# Antibody substitutions against a MurNAc-LAA domain

The target is a MurNAc-LAA domain-containing protein from Bacillota. The site combines a helical face, rich in aromatic and aliphatic side chains, with neighbouring loops.

Target sequence: MAVRIYVDQGHNPGNINAGASGNGVVESEVTYWVGIYLAGFLYADQRFEVKVSRPFPDTVLGYDQASSLRARVDEANAWPADYFVSIHVNSNPNPAINGSEVYVYRENSTAYDLGVNVLESIVDLVGTRYNQVRTNPSLYVLRRTSMPAILVELAYLSNLQDAEKLLNDQYLFAFSIYIGILNYLGYSYDPFPRR

The binder is an antibody Fv, numbered sequentially along each chain.

Starting design: VH: EVQLVQSGAEVKKPGSSVKVSCKASGYTFLDYYISWVRQAPGQGLEWMGVILPIIDYANYAQKFQGRVTITADESTSTAYMELSSLRSEDTAVYYCARYLNKYSVALGYWGQGTLVTVSS VL: NFMLTQPHSVSESPGKTVTISCTRSSGDIGGLSVQWYQQRPGSAPTTVIYENNKRPSGVPDRFSGSIDSSSNSASLTISGLKTEDEADYYCQSSDSSRSTQVFGGGTKLTVL

Folding the sequences together gives this model.
């Protein structure tokens, strides 16, 4: 049976549940295309089924922040997904802060183990700083999903070196998440997938 | 240079189906949406649906749901639009169009159009 | 769901300025990304404005787009009007709730 992955590209274009921006990076554009590329890798691999939260560049989910978050969670729960992977970009007032991190609901969980594999893959392949898997039970998409869920903060758009990676390495970020999922599941990588 | 070259004009009877092709060149086929838009004689533009080839994701206007199928063939860089249960009001020029870039829904590159005539 | 309403026709003399409106039937126009297409008879449409006010490469700067929140409309403005601008013009935007596209009914521009 194929594993069902729900890929949640964080935020919307425009003002409803807007993302951050800085150093030429628009979070909602980065999360969109990293999510599309990740879905491409999963779609080409017959061991997976995939859905994305934002299938079009101008997709706007909800009419406010709360309804935007509900829309993603409700779709993933109704399908249902086996795993939920949310993609975000971080920001900090201190421009020296950088690196990748993953949020989960709690330690000692399926999601925590998935998060470790995904984060290690990102750091290894993209070369961002390892900022560890962290817990945040107040994040709606982690609290209200009915399956193991992770929220990936790709890098900090407020840091110049990270911003360059966010602009130029979107395909590689997506590949790294895909490899992290494979490593978690114990699946071998097939560089010539059937599709 | 981006090019979209469509198949030739067709004459069809009511109740039959038509499949229009759109061969793309000059860009990475998998990475860009292709929409289908039709225009009945003397009428405006009407959006039918879209495909994103990399994930084989298609979405359709409600009016055509159940009658239209949009597909893509990576090996030939060709998108297809099939419309079934044809009626005389389906007589139109059918266009394929690629999105302008990765971040806009603007239809930046258009095929030459395919006239489909449905007559009893 | 919403519609985009355009005047059926507009006309103006060469060298003058014309504005074509595109009014959103429900919801706020400010939440949309509006595109404009030009279609000459017998030809496929071409994009003249995208994302409200941006021009694709090759489109003259006498074409401009704007949003007016007070009238809940987008506008295409063509200054220094030329006879070659005589065409049909369509506005378009997305209906993000259904992941679909909406075209206005079109406006026939006559250059007298």
């Amino acid at each position: 049976m194929a594993v069902r992955i729900y890929v949640d590209q964080g935020h919307n274009p425009g003002n409803i549940n807007a993302g951050a921006s800085g150093n030429g990076v628009v979070e909602s554009e980065v999360t969109y295309w990293v999510g599309i590329y990740l879905a491409g890798f999963l779609y080409a691999d017959q061991r997976f089924e995939v859905k994305v939260s934002r299938p079009f560049p101008d997709t706007v989910l909800g009419y406010d922040q709360a309804s935007s978050l509900r829309a993603r969670v409700d779709e993933a729960n109704a399908w249902p997904a086996d795993y939920f992977v949310s993609i975000h970009v971080n920001s900090n007032p201190n421009p020296a802060i950088n690196g990748s991190e993953v949020y989960v609901y709690r330690e000692n969980s399926t999601a925590y183990d998935l998060g470790v594999n995904v984060l290690e893959s990102i750091v290894d392949l993209v070369g961002t700083r390892y900022n560890q898997v962290r817990t945040n039970p107040s994040l709606y998409v982690l609290r209200r999903t009915s399956m193991p869920a992770i929220l990936v903060e790709l890098a900090y758009l407020s840091n110049l070196q990270d911003a360059e990676k966010l602009l130029n390495d979107q395909y590689l970020f997506a590949f790294s998440i895909y490899i992290g999922i494979l490593n978690y599941l114990g699946y071998s990588y097939d560089p010539f997938p059937r599709r | 240079e981006v090019q979209l070259v469509q198949s030739g004009a067709e004459v069809k009877k009511p109740g039959s189906s038509v499949k229009v092709s759109c061969k793309a060149s000059g860009y990475t086929f998998l990475d860009y949406y292709i929409s289908w838009v039709r225009q009945a004689p003397g009428q405006g533009l009407e959006w039918m649906g879209v495909i994103l080839p990399i994930i084989d994701y298609a979405n359709y206007a409600q009016k055509f749901q159940g009658r239209v199928t949009i597909t893509a063939d990576e090996s030939t860089s060709t998108a297809y639009m099939e419309l079934s249960s044809l009626r005389s009001e389906d007589t139109a020029v059918y266009y394929c169009a690629r999105y302008l870039n990765k971040y806009s829904v603007a239809l930046g590159y258009w095929g030459q159009g395919t006239l489909v005539t449905v007559s009893s | 769901n919403f519609m985009l309403t355009q005047p059926h026709s507009v006309s103006e003399s060469p060298g003058k300025t014309v504005t074509i409106s595109c009014t959103r039937s429900s919801g706020d126009i400010g939440g949309l990304s509006v595109q404009w297409y030009q279609q000459r008879p017998g030809s496929a449409p071409t994009t003249v404005i995208y994302e409200n006010n941006k021009r694709p490469s090759g489109v003259p700067d006498r074409f401009s787009g704007s949003i007016d929140s007070s009238s809940n409309s987008a506008s295409l403005t063509i200054s220094g009007l030329k006879t070659e601008d005589e065409a049909d013009y369509y506005c378009q935007s997305s209906d993000s709730s259904r992941s679909t596209q909406v075209f206005g009914g079109g406006t026939k521009l006559t250059v007298l």

All structures and outcomes here are computed predictions, and none has been checked by experiment. Each variant is built on and compared with the current lead, which is initially the starting design.

## CDR-L3 and the tip of CDR-H2

What would you expect from light-chain S94→Y, which replaces a serine hydrogen-bonded to target D58?

Expect much weaker binding. The variant cannot be placed reliably on the target, so its contacts are unknown. A plausible reading is that tyrosine is too long to keep the hydrogen bond and too bulky for the space beside the target loop.

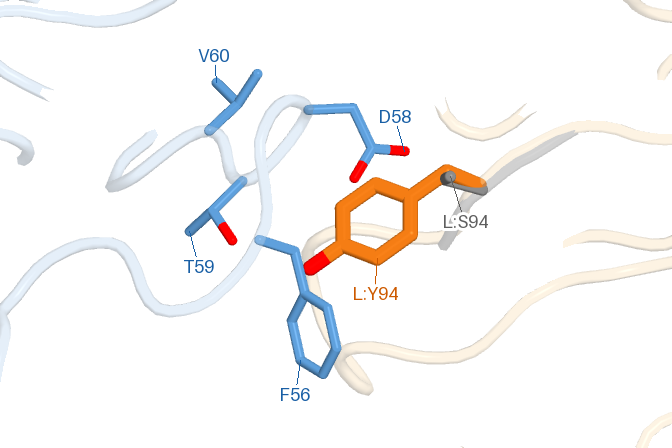
Light-chain S94→Y, overlaid on the earlier design's pose, with the old side chain gray, the new one orange, and target F56, D58, T59 and V60 blue. The close-ups each come from a single predicted structure, whose polar contacts are dashed; the text goes by what most predictions agree on, which may be fewer bonds.

Heavy-chain I55 rests against target A39. Is I55→W likely to strengthen binding?

No, it is probably neutral in predicted binding. Tryptophan keeps target A39 and reaches target Y43, V50 and V52. Meanwhile heavy-chain I54 shifts from target G40 to Y37, and light-chain S96 loses target V60. These rearrangements may offset the wider contact, and isoleucine stays.

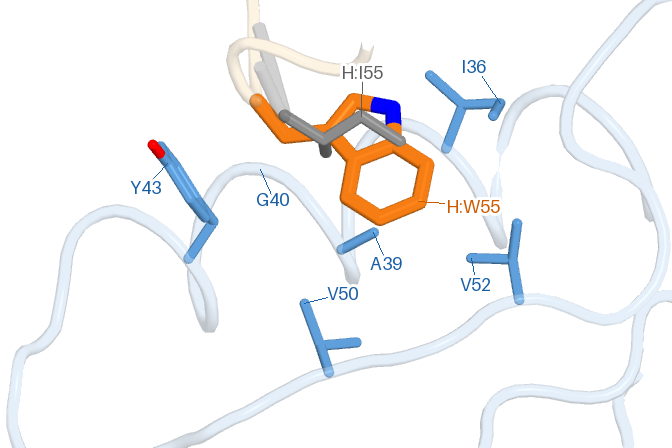
Heavy-chain I55→W with target A39, Y43, V50 and V52.

How should heavy-chain I55→Y, replacing the same isoleucine on target A39, compare with the current lead?

Predicted binding is comparable. Tyrosine meets target Y43 instead of A39, and heavy-chain I54 again moves from target G40 to Y37. One hydrophobic contact seems to be traded for another of similar value, so the starting design remains the current lead.

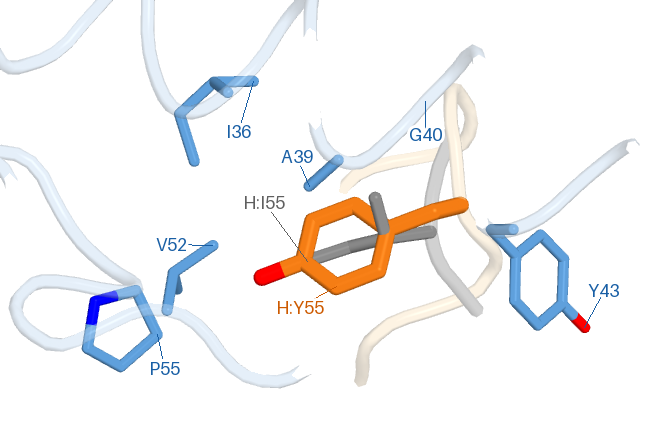
Heavy-chain I55→Y with target A39, G40 and Y43.

Light-chain S96 lies against target T59 and V60. Is the S96→G variant an improvement over the current lead?

Yes, a large predicted improvement, and it becomes the current lead. Glycine forms a backbone-to-backbone hydrogen bond with target V60. Light-chain S99 gains a hydrogen bond to target T59, light-chain L32 meets target V60, and heavy-chain Y33 meets target W33. With no side chain and more backbone freedom, glycine probably lets the two loops settle closer together.

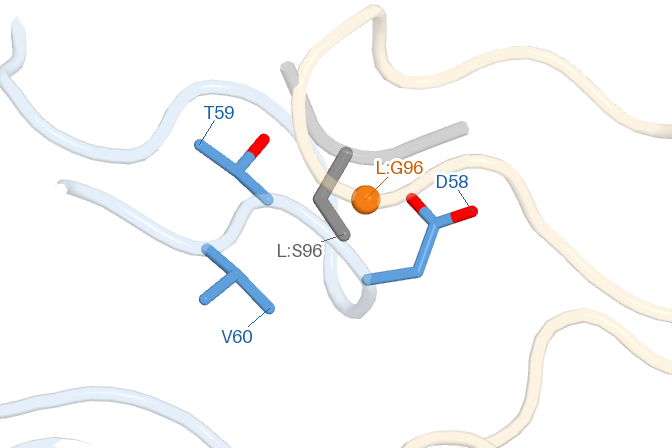
Light-chain S96→G with target D58, T59 and V60.

## CDR-H3 and CDR-H2 across the helix and loop

Heavy-chain K102 lies against target W33, hydrogen-bonds to it through the lysine's backbone, and also hydrogen-bonds to target Y37. What would you expect from K102→L?

Expect weaker binding, so lysine stays. Leucine preserves both interactions with target W33 but has no polar tip to offer Y37. Losing that hydrogen bond is the likely cost.

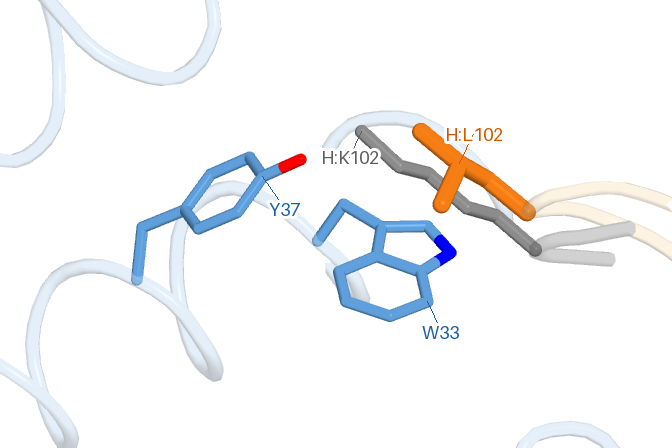
Heavy-chain K102→L with target W33 and Y37.

Is heavy-chain L52→F, replacing a leucine that touches target I36, likely to strengthen binding?

No, it is predicted to weaken it. Phenylalanine keeps target I36 and adds W33, but heavy-chain I55 loses the contact it has with target Y43 in the current lead. The rigid ring may push CDR-H2 out of position, and leucine is retained.

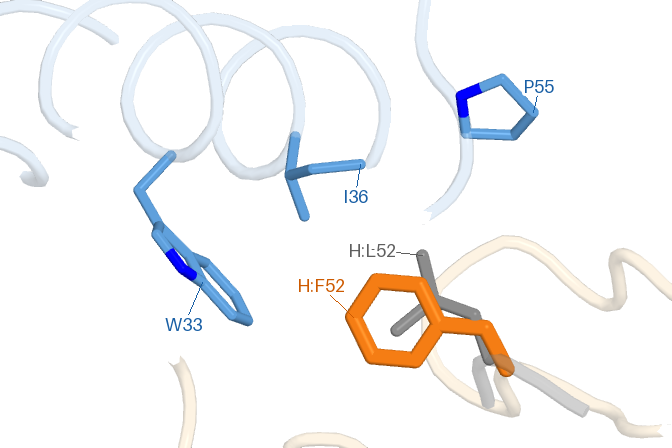
Heavy-chain L52→F with target W33, I36 and P55.

Heavy-chain V105 sits against target P57 and D58. Where would V105→Y stand relative to the current lead?

Its expected binding is comparable, and valine stays. Tyrosine touches only target D58. The larger side chain apparently finds room without adding anything useful.

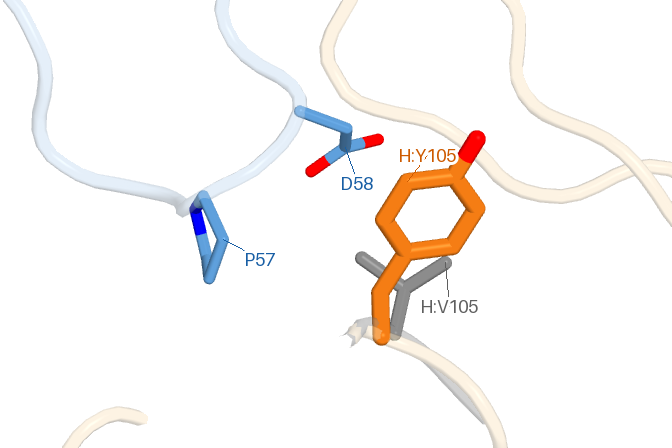
Heavy-chain V105→Y with target P57 and D58.

Heavy-chain P53 makes no consistent contact with the target. Does the P53→I variant improve on the current lead?

Yes, predicted binding improves, and the substitution is carried forward. Isoleucine has no lasting target contact either, but neighbouring heavy-chain L52 gains one with target P55. The effect is probably indirect: removing proline's backbone constraint may let CDR-H2 fit the surface better.

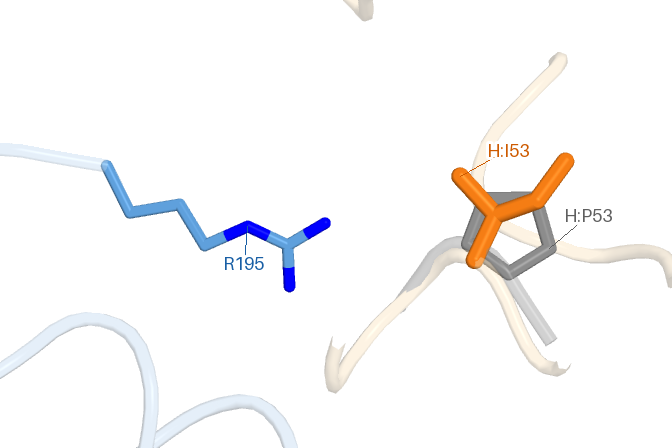
Heavy-chain P53→I with target R195.

## The aromatic residues around target W33

What would you expect from heavy-chain Y103→H, where the tyrosine leans on target E29 and W33?

Expect roughly unchanged binding. The smaller histidine keeps target E29 and loses W33, which suggests that this particular contact with the tryptophan contributes little. The current lead keeps tyrosine.

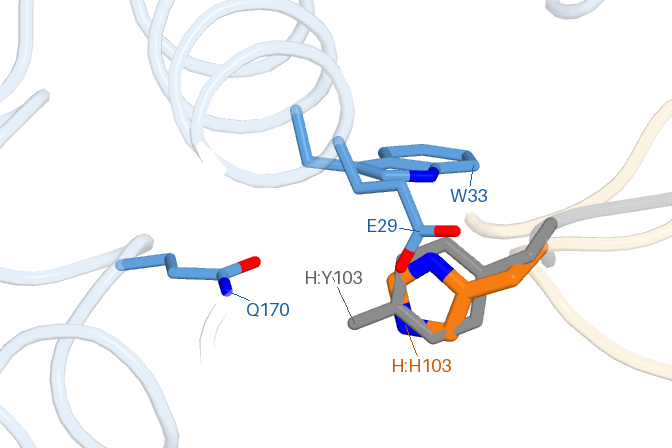
Heavy-chain Y103→H with target E29, W33 and Q170.

Heavy-chain Y33 hydrogen-bonds to target Y32 and nestles against target W33, F56 and P57. Is Y33→H likely to strengthen binding?

Yes, stronger binding is predicted, and this variant becomes the current lead. Histidine retains the hydrogen bond and the contacts with target W33 and F56, while giving up P57. The contacts alone do not explain the gain, though a smaller polar ring might make the same bond with less crowding.

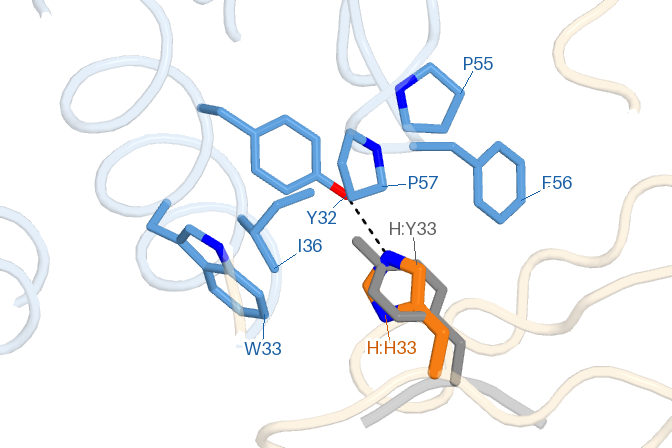
Heavy-chain Y33→H with target Y32, W33, F56 and P57.

In the current lead, heavy-chain Y103 touches target E29 and W33 and also hydrogen-bonds to target Q170. How should Y103→F compare?

It is predicted to bind comparably, and is not adopted. Phenylalanine keeps both ring contacts but lacks the hydroxyl needed to bond with target Q170, so that bond appears dispensable.

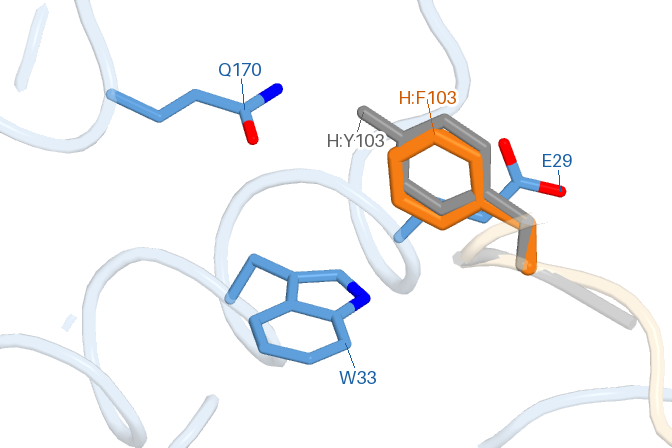
Heavy-chain Y103→F with target E29, W33 and Q170.

## Along CDR-H2 and CDR-H1

Heavy-chain I55 now contacts target A39 and Y43. Is the I55→M variant an improvement?

No, the prediction puts it on par, and isoleucine stays. Flexible methionine keeps target A39 and exchanges Y43 for the target's strand residues V50 and V52. As with tryptophan and tyrosine, this patch seems to accept a different hydrophobic shape without rewarding it.

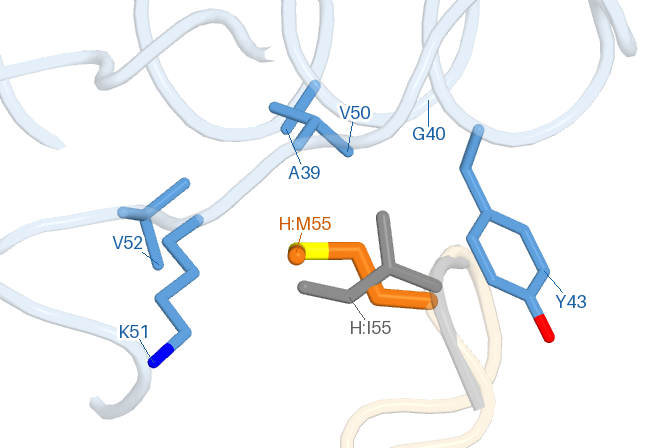
Heavy-chain I55→M with target A39, Y43, V50 and V52.

What would you expect if heavy-chain D56, which touches target Y43, underwent the substitution D56→N?

Expect about the same binding. Asparagine still touches target Y43, and heavy-chain H33 gains a hydrogen bond to the backbone of target P55 without evident benefit. The negative charge seems unimportant here, and the current lead stands.

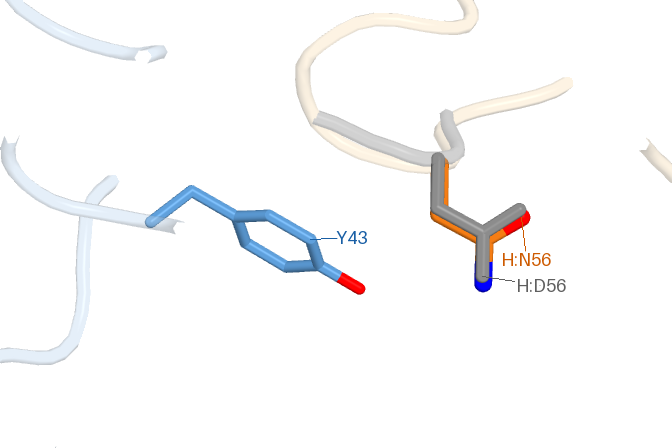
Heavy-chain D56→N with target Y43.

Heavy-chain D31 hydrogen-bonds to target Y37. Is D31→N likely to strengthen binding?

No, the predicted effect is neutral, so aspartate remains. Asparagine only grazes target W33 and Y37, while heavy-chain K102 picks up a hydrogen bond to target Q170. The new bond may compensate for the lost one.

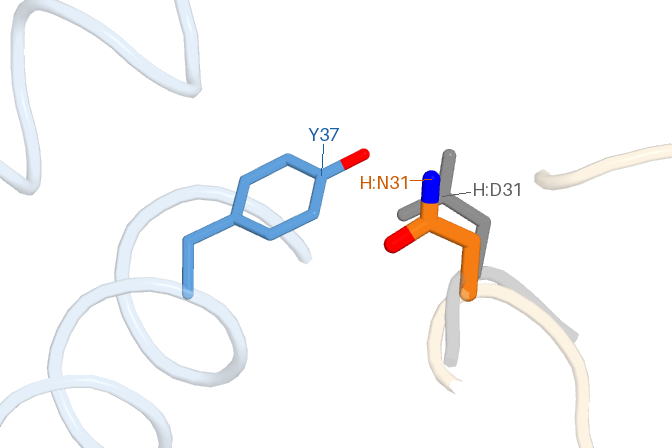
Heavy-chain D31→N with target Y37.

How should heavy-chain Y57→M, replacing a ring that covers target P55 and F56, fare against the current lead?

Expected binding is comparable, and tyrosine stays. Methionine covers the same two residues, suggesting that hydrophobic surface matters more here than aromatic character.

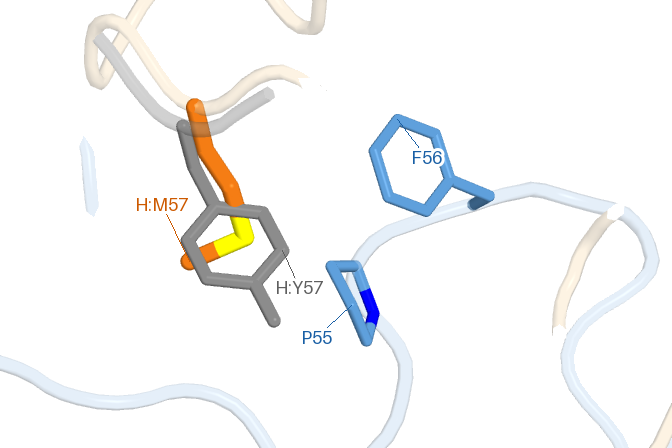
Heavy-chain Y57→M with target P55 and F56.

## The whole interface

The best design combines light-chain S96→G with heavy-chain Y33→H/P53→I. It is predicted to bind far better than the starting design, and its interface is modelled with confidence.

Final design: VH: EVQLVQSGAEVKKPGSSVKVSCKASGYTFLDYHISWVRQAPGQGLEWMGVILIIIDYANYAQKFQGRVTITADESTSTAYMELSSLRSEDTAVYYCARYLNKYSVALGYWGQGTLVTVSS VL: NFMLTQPHSVSESPGKTVTISCTRSSGDIGGLSVQWYQQRPGSAPTTVIYENNKRPSGVPDRFSGSIDSSSNSASLTISGLKTEDEADYYCQSSDGSRSTQVFGGGTKLTVL

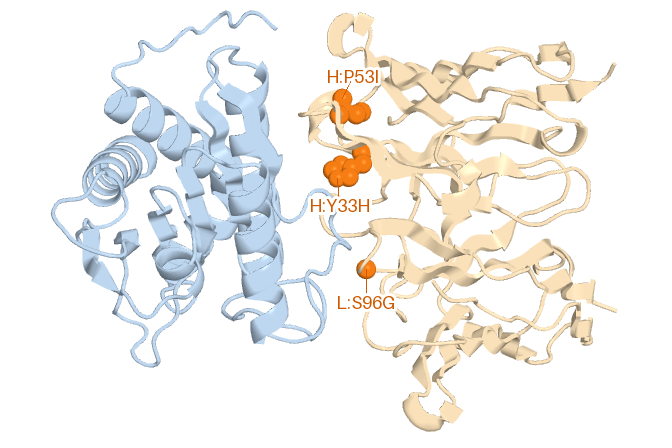
The final complex, with the target pale blue, the binder pale orange, and side chains that differ from the start as orange spheres.

At the target loop from D58 to V60, the predictions favor small CDR-L3 residues: glycine at light-chain 96 for backbone pairing, and serine at light-chain 94 for a hydrogen bond. Light-chain S99 adds a bond to target T59. Nearby, target F56 is surrounded by that serine and heavy-chain H33, V50, L52, Y57 and N59.

Along the target helix, they favor a compact hydrogen-bonding ring at heavy-chain 33, leucine at heavy-chain 52, and a residue such as lysine at heavy-chain 102 that can both lie on target W33 and bond to target Y37. At heavy-chain 53, isoleucine is preferred to proline despite making no lasting contact.

Heavy-chain 31, 55, 56, 57, 103 and 105 tolerate the substitutions tried without predicted gain, even when the contact area appears to widen. The changes to avoid, according to the predictions, are a bulky ring at light-chain 94 or heavy-chain 52 and the loss of the polar tip at heavy-chain 102.